# Reading a nanobody interface, mutation by mutation

The surface this nanobody covers is mostly helical, with exposed hydrophobic side chains lying among charged and polar ones. It belongs to a polymerase beta nucleotidyltransferase domain-containing protein from the Microgenomates group.

Target sequence, possibly one domain of the protein: MNINIDTKKLQDICETYDISYLGLFGSYAIGQEREDSDVDLLVDFNNTKSLLEKGRVLIELQNLFNREVDLVSRKNIKPSLKPFINNQLITLYGEK

Starting nanobody (VHH): QVQLVESGGGLVQAGGSLRLSCAASGYTFSIQIIGWFRQAPGKEREGVAAMTVRRGDTLYADSVKGRFTISRDKGKNTVYLQMDSLKPEDTATYYCAADTADRGLLPSIHWGQGTQVTVSS

The two are predicted to dock like this:
């Protein structure tokens, strides 16, 4: 993983917003990122979040990574792609 | 204080289009996220679309993806919801909502009064 982030800040964000799991996938997870690549993150929450709350999470994570973030809920992944994404996940917070 | 005023609601045939507007005034620099919610009679209020103000990131409910588009004017004080391919199940009161930067204990969400959208078959 080619990203240096403040791990304590990451933990604070996840606790504040009741994130149960946060994992990295896509180009950053497989080491094929370009300088302008989005950071692809898989998220699960402990409870239902409104679109405004998800927007807050997105803002916080983009500030943490200092890059564009694509935040994807596990339930929105096409079932045929789940094994592929799960195979490349790098856990940042929580348990799979 | 932030005030939000919706407009553009009305009666439309299924398959038609409407554009809602939300004019924000007051302490608008404090707004971090602005968006649209809807509530049909007897149902819980649900998020429809939202936009982060600084970067312009968009978020959508699954039920409206590909049909609705959130946007804003270049002054960033008016936010729009373009609703295409409307269905009867889109019938609801649509509310503009803004999330402000707030570290206090008070709620940070401000709501408009709502505008009615009715989609007939």

Residues are numbered sequentially along each chain, without an antibody numbering scheme, and all mutations are in the binder. Every structure and outcome here comes from a prediction model, so real binding may differ. Each variant is built on, and compared with, the best design so far, called the current lead.

## Asp99Asn

Problem: Asp99 in CDR3 rests against target Leu52 and forms a salt bridge with target Arg56. What happens when it becomes asparagine?

Solution: Predicted affinity falls sharply, and the starting design remains the lead. No reliable binding pose emerges. Asparagine has a similar shape but no charge, which points to the salt bridge as important.

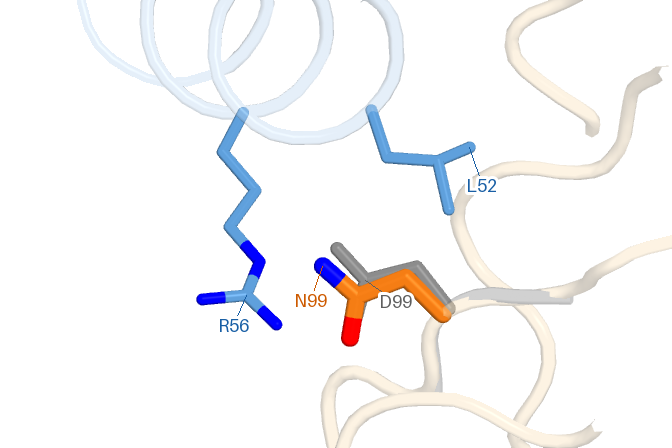
Asp99Asn overlaid on the lead's pose, with the old side chain gray, the new one orange, and target Leu52 and Arg56 blue. Here and below, any dashes link polar atoms that lie close in one sampled model; the text goes by what most predictions agree on, which may be fewer bonds.

## Thr52Lys and Asp99Met

Problem: Thr52 in CDR2 touches target Ile59, while Asp99 pairs with target Arg56. How do lysine and methionine, respectively, fare?

Solution: The pair underperforms badly in silico and cannot be placed with confidence. Losing the negative charge may be enough to explain this, though the lysine's share is unknown.

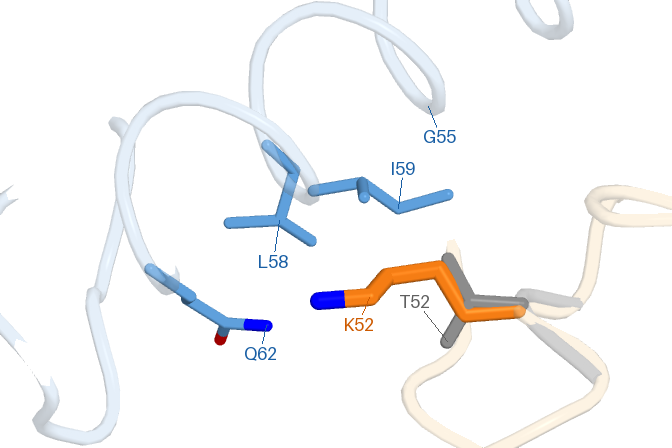
Thr52Lys overlaid on the lead's pose, near target Gly55, Leu58, Ile59 and Gln62.

## Leu59Met

Problem: Binder Leu59 in CDR2 lies against target Lys54 and Gly55. What does methionine do here?

Solution: It is expected to hurt, so leucine stays. Methionine touches the same residues, leaving the loss unexplained by contacts, although its flexible chain may cost more to hold still.

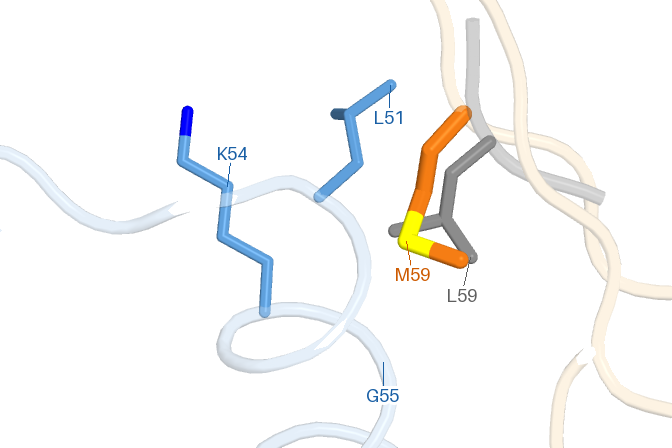
Leu59Met beside target Leu51, Lys54 and Gly55.

## Asp57Pro and Ala97Gly

Problem: Asp57 in CDR2 contacts target Leu58 and hydrogen-bonds to target Gln62, and Ala97 in CDR3 grazes target Leu52. What follows from proline at 57 and glycine at 97?

Solution: There is a steep fall in predicted affinity, with no convincing pose. Proline lacks a polar side chain and glycine loosens the backbone, so either could be responsible.

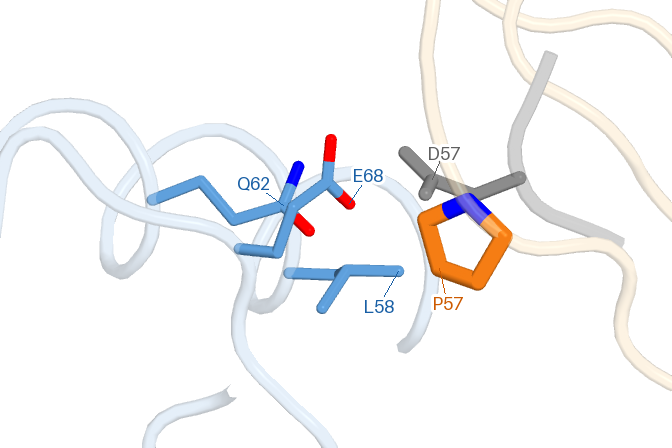
Asp57Pro overlaid on the lead's pose, near target Leu58, Gln62 and Glu68.

## Ala97Trp

Problem: Binder Ala97 only just reaches target Leu52. How does the much larger tryptophan compare?

Solution: It underperforms by a wide margin in silico. The model finds no dependable complex, perhaps because the base of CDR3 has no room for an indole ring.

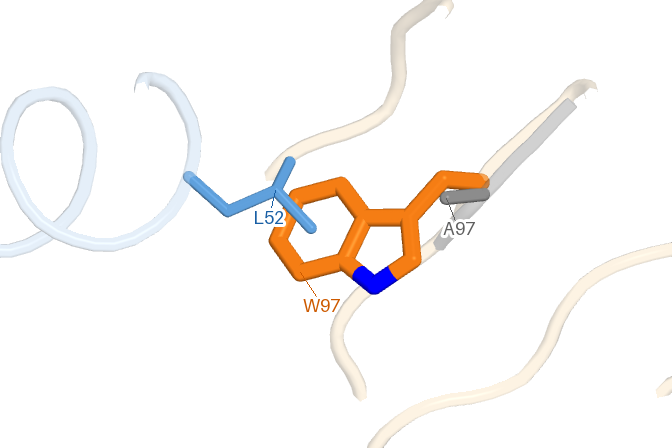
Ala97Trp overlaid on the lead's pose, next to target Leu52.

## Ile33Val and Pro107Gln

Problem: Ile33 in CDR1 touches target Leu52, Gly55, Arg56 and Ile59, while Pro107 in CDR3 makes no consistent contact. What comes of valine at 33 with glutamine at 107?

Solution: Predicted affinity rises, and this variant becomes the current lead. Gln107 meets target Tyr17 and Glu53 and hydrogen-bonds to the backbone of target Leu52. Val33 gives up target Ile59, while binder Thr52 gains target Gly55. The glutamine's contacts are a plausible cause, but this variant cannot separate the two mutations.

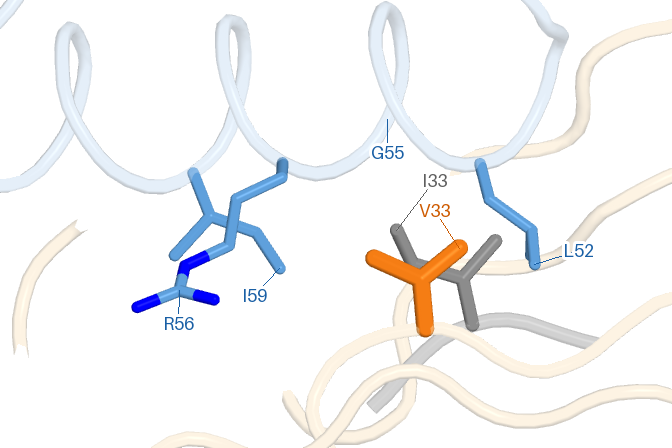
Ile33Val beside target Leu52, Gly55, Arg56 and Ile59.

## Asp102Ser

Problem: Asp102 in CDR3 has no lasting contact with the target. Does serine change anything?

Solution: Predicted affinity holds about level, and the lead keeps aspartate. The Ser102 backbone hydrogen-bonds to target Arg56, but such a bond may merely replace one with water.

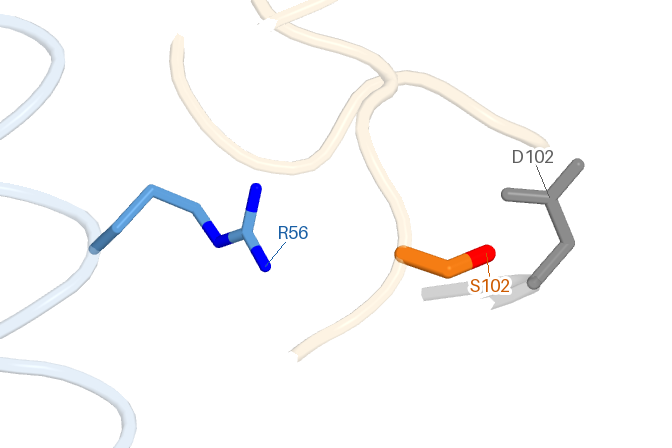
Asp102Ser near target Arg56.

## Gln107Leu

Problem: Binder Gln107 touches target Tyr17 and Glu53 and hydrogen-bonds to the backbone of target Leu52. How does leucine fare in its place?

Solution: Leucine outperforms glutamine in silico and is carried forward. The hydrogen bond goes, but Leu107 nestles against target Tyr17, Leu52, Glu53 and Arg56, and binder Leu105 gains contact with target Tyr17. Burying more nonpolar surface probably outweighs the lost bond, since even charged residues offer carbon stems to lean on.

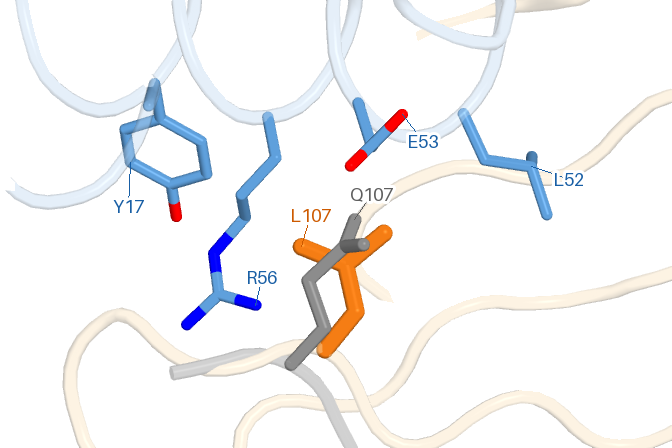
Gln107Leu among target Tyr17, Leu52, Glu53 and Arg56.

## Asp99Asn alongside Val33 and Leu107

Problem: In the current lead, Asp99 still forms its salt bridge with target Arg56. What does asparagine do in this setting?

Solution: The mutation is again expected to hurt severely, and aspartate stays. The pose becomes uncertain, suggesting that the added packing cannot replace the charge pair.

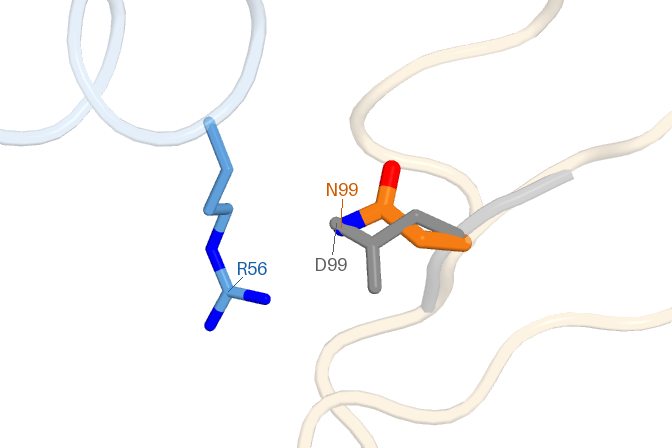
Asp99Asn overlaid on the lead's pose, beside target Arg56.

## Asp57Asn

Problem: Binder Asp57 leans on target Leu58 and hydrogen-bonds to target Gln62. What does the same acid-to-amide swap do here?

Solution: Predicted affinity rises, and Asn57 joins the lead. It keeps both contacts and adds a hydrogen bond to target Glu68. The likely reason is that an amide can donate to this carboxylate, whereas aspartate would repel it. The value of a charge depends on its neighbors.

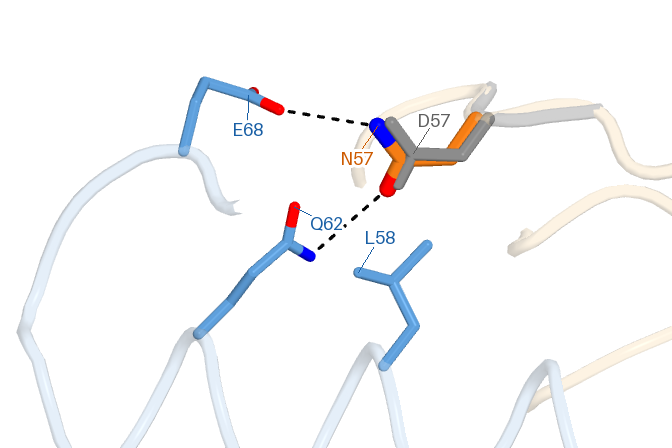
Asp57Asn with target Leu58, Gln62 and Glu68.

## Ala50Tyr

Problem: Ala50 in CDR2 sits against target Leu51. What is the effect of tyrosine?

Solution: The variant falls far below the lead in predicted affinity. It has no trustworthy pose, possibly because the ring crowds a place where the two proteins already meet closely.

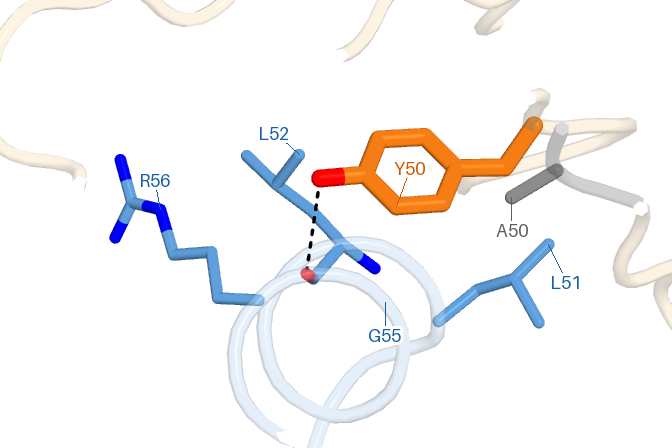
Ala50Tyr near target Leu51, Leu52, Gly55 and Arg56.

## Val33Ile

Problem: Binder Val33 contacts target Leu52, Gly55 and Arg56. What if the original isoleucine returns?

Solution: The two perform about equally in silico, so valine stays. Ile33 regains target Ile59, and the backbone of binder Leu106 bonds to target Arg56. Meanwhile, binder Thr52 and Leu105 lose their packing against target Gly55 and Tyr17, respectively. The tie suggests that the earlier paired gain came mainly from position 107.

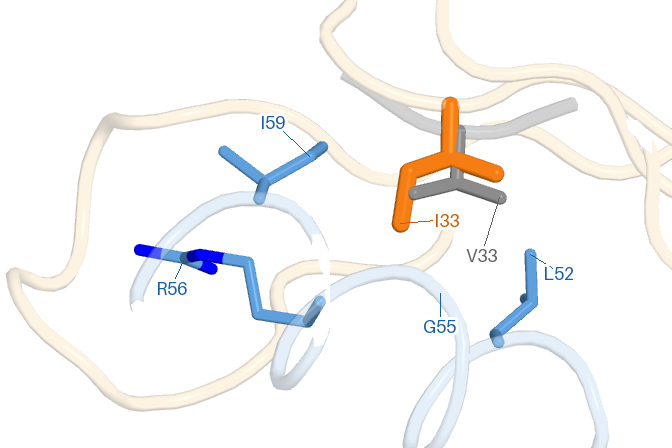
Val33Ile beside target Leu52, Gly55, Arg56 and Ile59.

## Gly104Leu and Leu105Tyr

Problem: In CDR3, the Gly104 backbone hydrogen-bonds to target Arg56. Binder Leu105 touches target Asp12, Thr16, Tyr17 and Glu60, with backbone bonds to target Tyr17 and Arg56. How do leucine at 104 and tyrosine at 105 fare?

Solution: Together they are expected to hurt, and neither is kept. Leu104 has no stable contact, and Tyr105 only brushes target Thr16. Binder Leu107 loses target Leu52, although binder Gln32 gains target Arg56. Either bulkier residue could be unseating the loop.

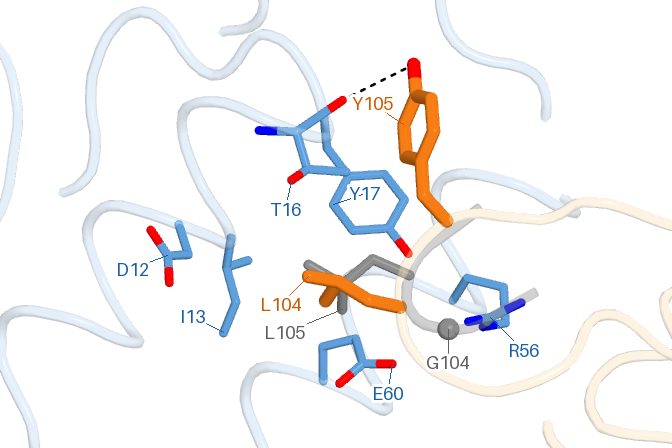
Gly104Leu and Leu105Tyr near target Asp12, Thr16, Tyr17, Arg56 and Glu60.

## Thr52Phe

Problem: Binder Thr52 lies against target Gly55 and Ile59. What happens with phenylalanine?

Solution: Predicted affinity falls a long way, and the model cannot settle on a pose. Glycine lets a partner approach the target helix closely, probably leaving too little space for a ring.

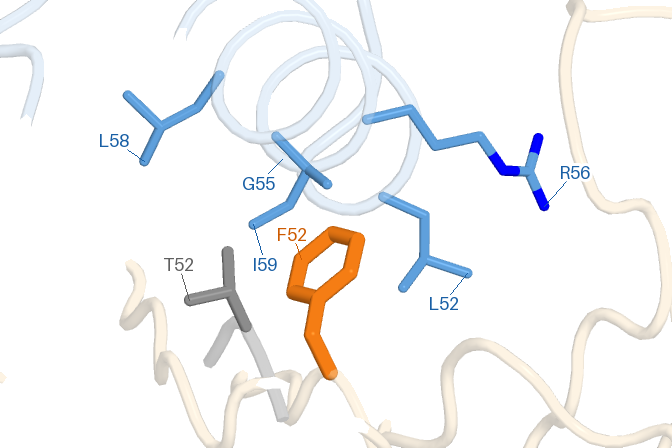
Thr52Phe near target Leu52, Gly55, Arg56, Leu58 and Ile59.

## Leu105Val

Problem: Binder Leu105 spans target Asp12, Thr16, Tyr17 and Glu60, and its backbone bonds to target Tyr17 and Arg56. How does valine compare?

Solution: Valine underperforms in silico and is dropped. It holds no persistent contact, and binder Leu107 again loses target Leu52. Leucine's reach and shape seem to seat the loop in a way that hydrophobicity alone does not.

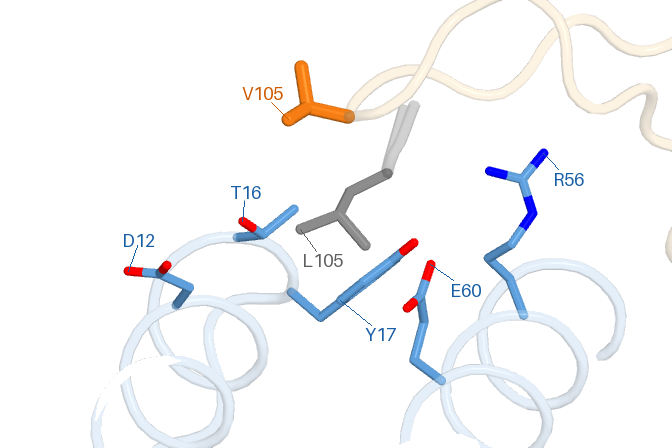
Leu105Val with target Asp12, Thr16, Tyr17, Arg56 and Glu60.

## Arg55Phe and Leu106Ser

Problem: Arg55 in CDR2 forms a salt bridge with target Glu68, and Leu106 in CDR3 skims target Thr16 and Arg56. What do phenylalanine at 55 and serine at 106 bring?

Solution: Predicted affinity falls, leaving the lead unchanged. Phe55 rests on target Gln62, and the Ser106 backbone bonds to target Arg56. Binder Gln32 gains target Arg56, while framework Phe37 loses target Ser50. The missing salt bridge is a reasonable suspect, but neither mutation is tested alone.

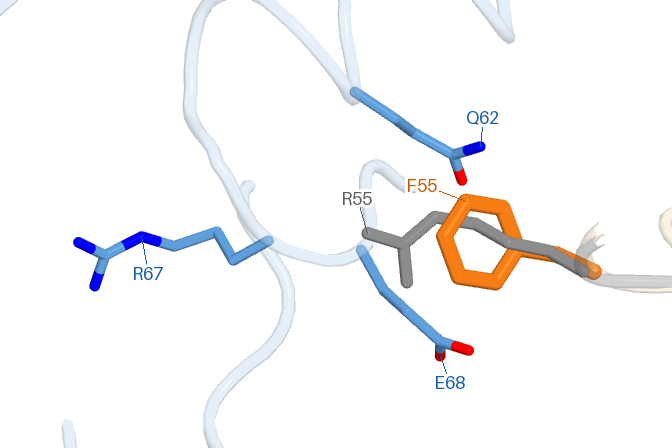
Arg55Phe beside target Gln62, Arg67 and Glu68.

## Ala98Leu

Problem: Ala98 in CDR3 makes glancing contact with target Leu52. What difference does leucine make?

Solution: Predicted affinity is essentially unchanged, and alanine stays. Leu98 still hardly reaches target Leu52, though binder Gln32 picks up target Arg56. The side chain at 98 may point away from the interface.

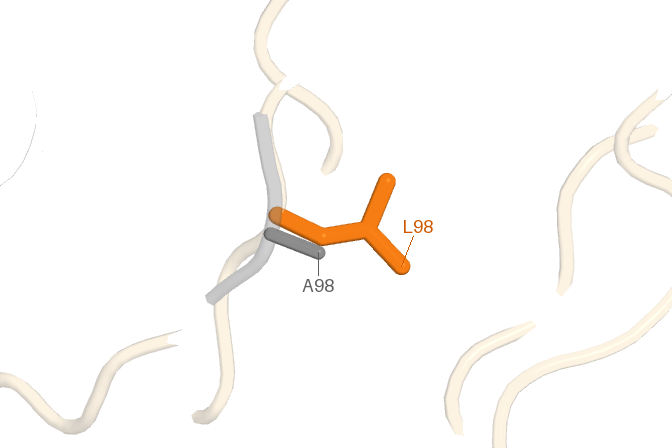
Ala98Leu, with no target residue close enough to be drawn.

## Asn57Leu and Leu107Trp

Problem: Binder Asn57 touches target Leu58 and hydrogen-bonds to target Gln62 and Glu68, while binder Leu107 contacts target Leu52, Glu53 and Arg56. What results from leucine at 57 and tryptophan at 107?

Solution: The pair is expected to hurt greatly, and no credible pose is found. Leucine cannot make the amide's hydrogen bonds and tryptophan may be too large, but their effects cannot be told apart.

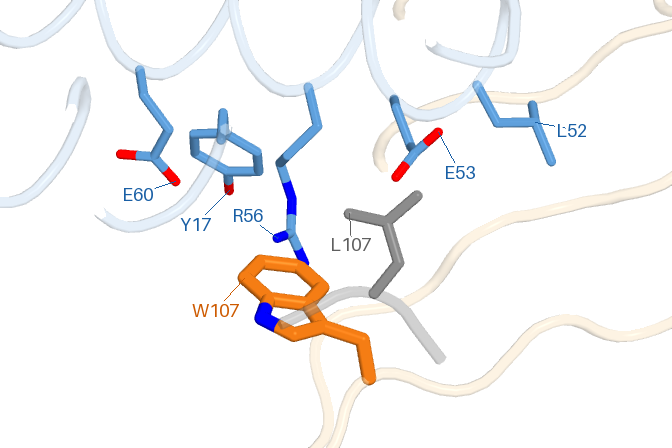
Leu107Trp overlaid on the lead's pose, among target Tyr17, Leu52, Glu53, Arg56 and Glu60.

## Ile33Val, Asp57Asn and Pro107Leu together

The best design overall carries these three mutations, with position 107 reaching leucine by way of glutamine. It far outperforms the starting nanobody in silico, and its interface is predicted with confidence.

Final sequence: QVQLVESGGGLVQAGGSLRLSCAASGYTFSIQVIGWFRQAPGKEREGVAAMTVRRGNTLYADSVKGRFTISRDKGKNTVYLQMDSLKPEDTATYYCAADTADRGLLLSIHWGQGTQVTVSS

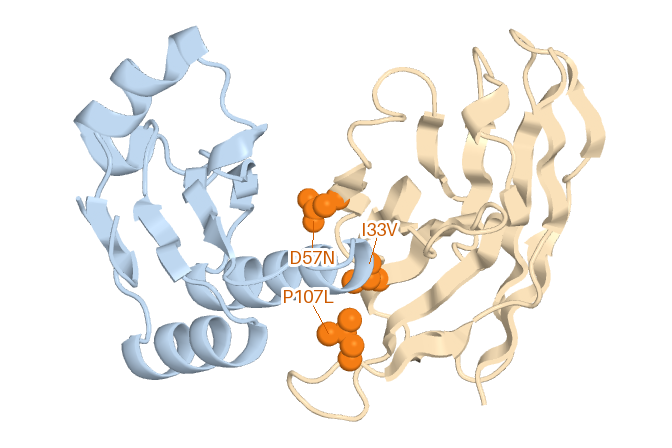
The final complex, with the target pale blue, the binder pale orange, and side chains that differ from the start as orange spheres.

## What this target wants

The predictions favor a binder organized around target Arg56 and Leu52. The arginine takes a salt bridge from binder Asp99 and backbone hydrogen bonds from binder Thr100, Gly104 and Leu105. The leucine is covered by binder Val33, Phe37, Leu107 and Ile109, all hydrophobic. Among the residues tried in the binder, leucine is preferred at 59, 105 and 107, while valine and isoleucine serve about equally at 33.

Near target Gln62 and Glu68, the predictions favor hydrogen-bond donors: a neutral amide at binder position 57 and, less certainly, arginine at 55.

They also favor keeping binder positions 50, 52 and 97 small. The changes to avoid are aromatic rings at those three sites, loss of the negative charge at 99, and substitutions that pull the binder's Gly104 and Leu105 away from the target.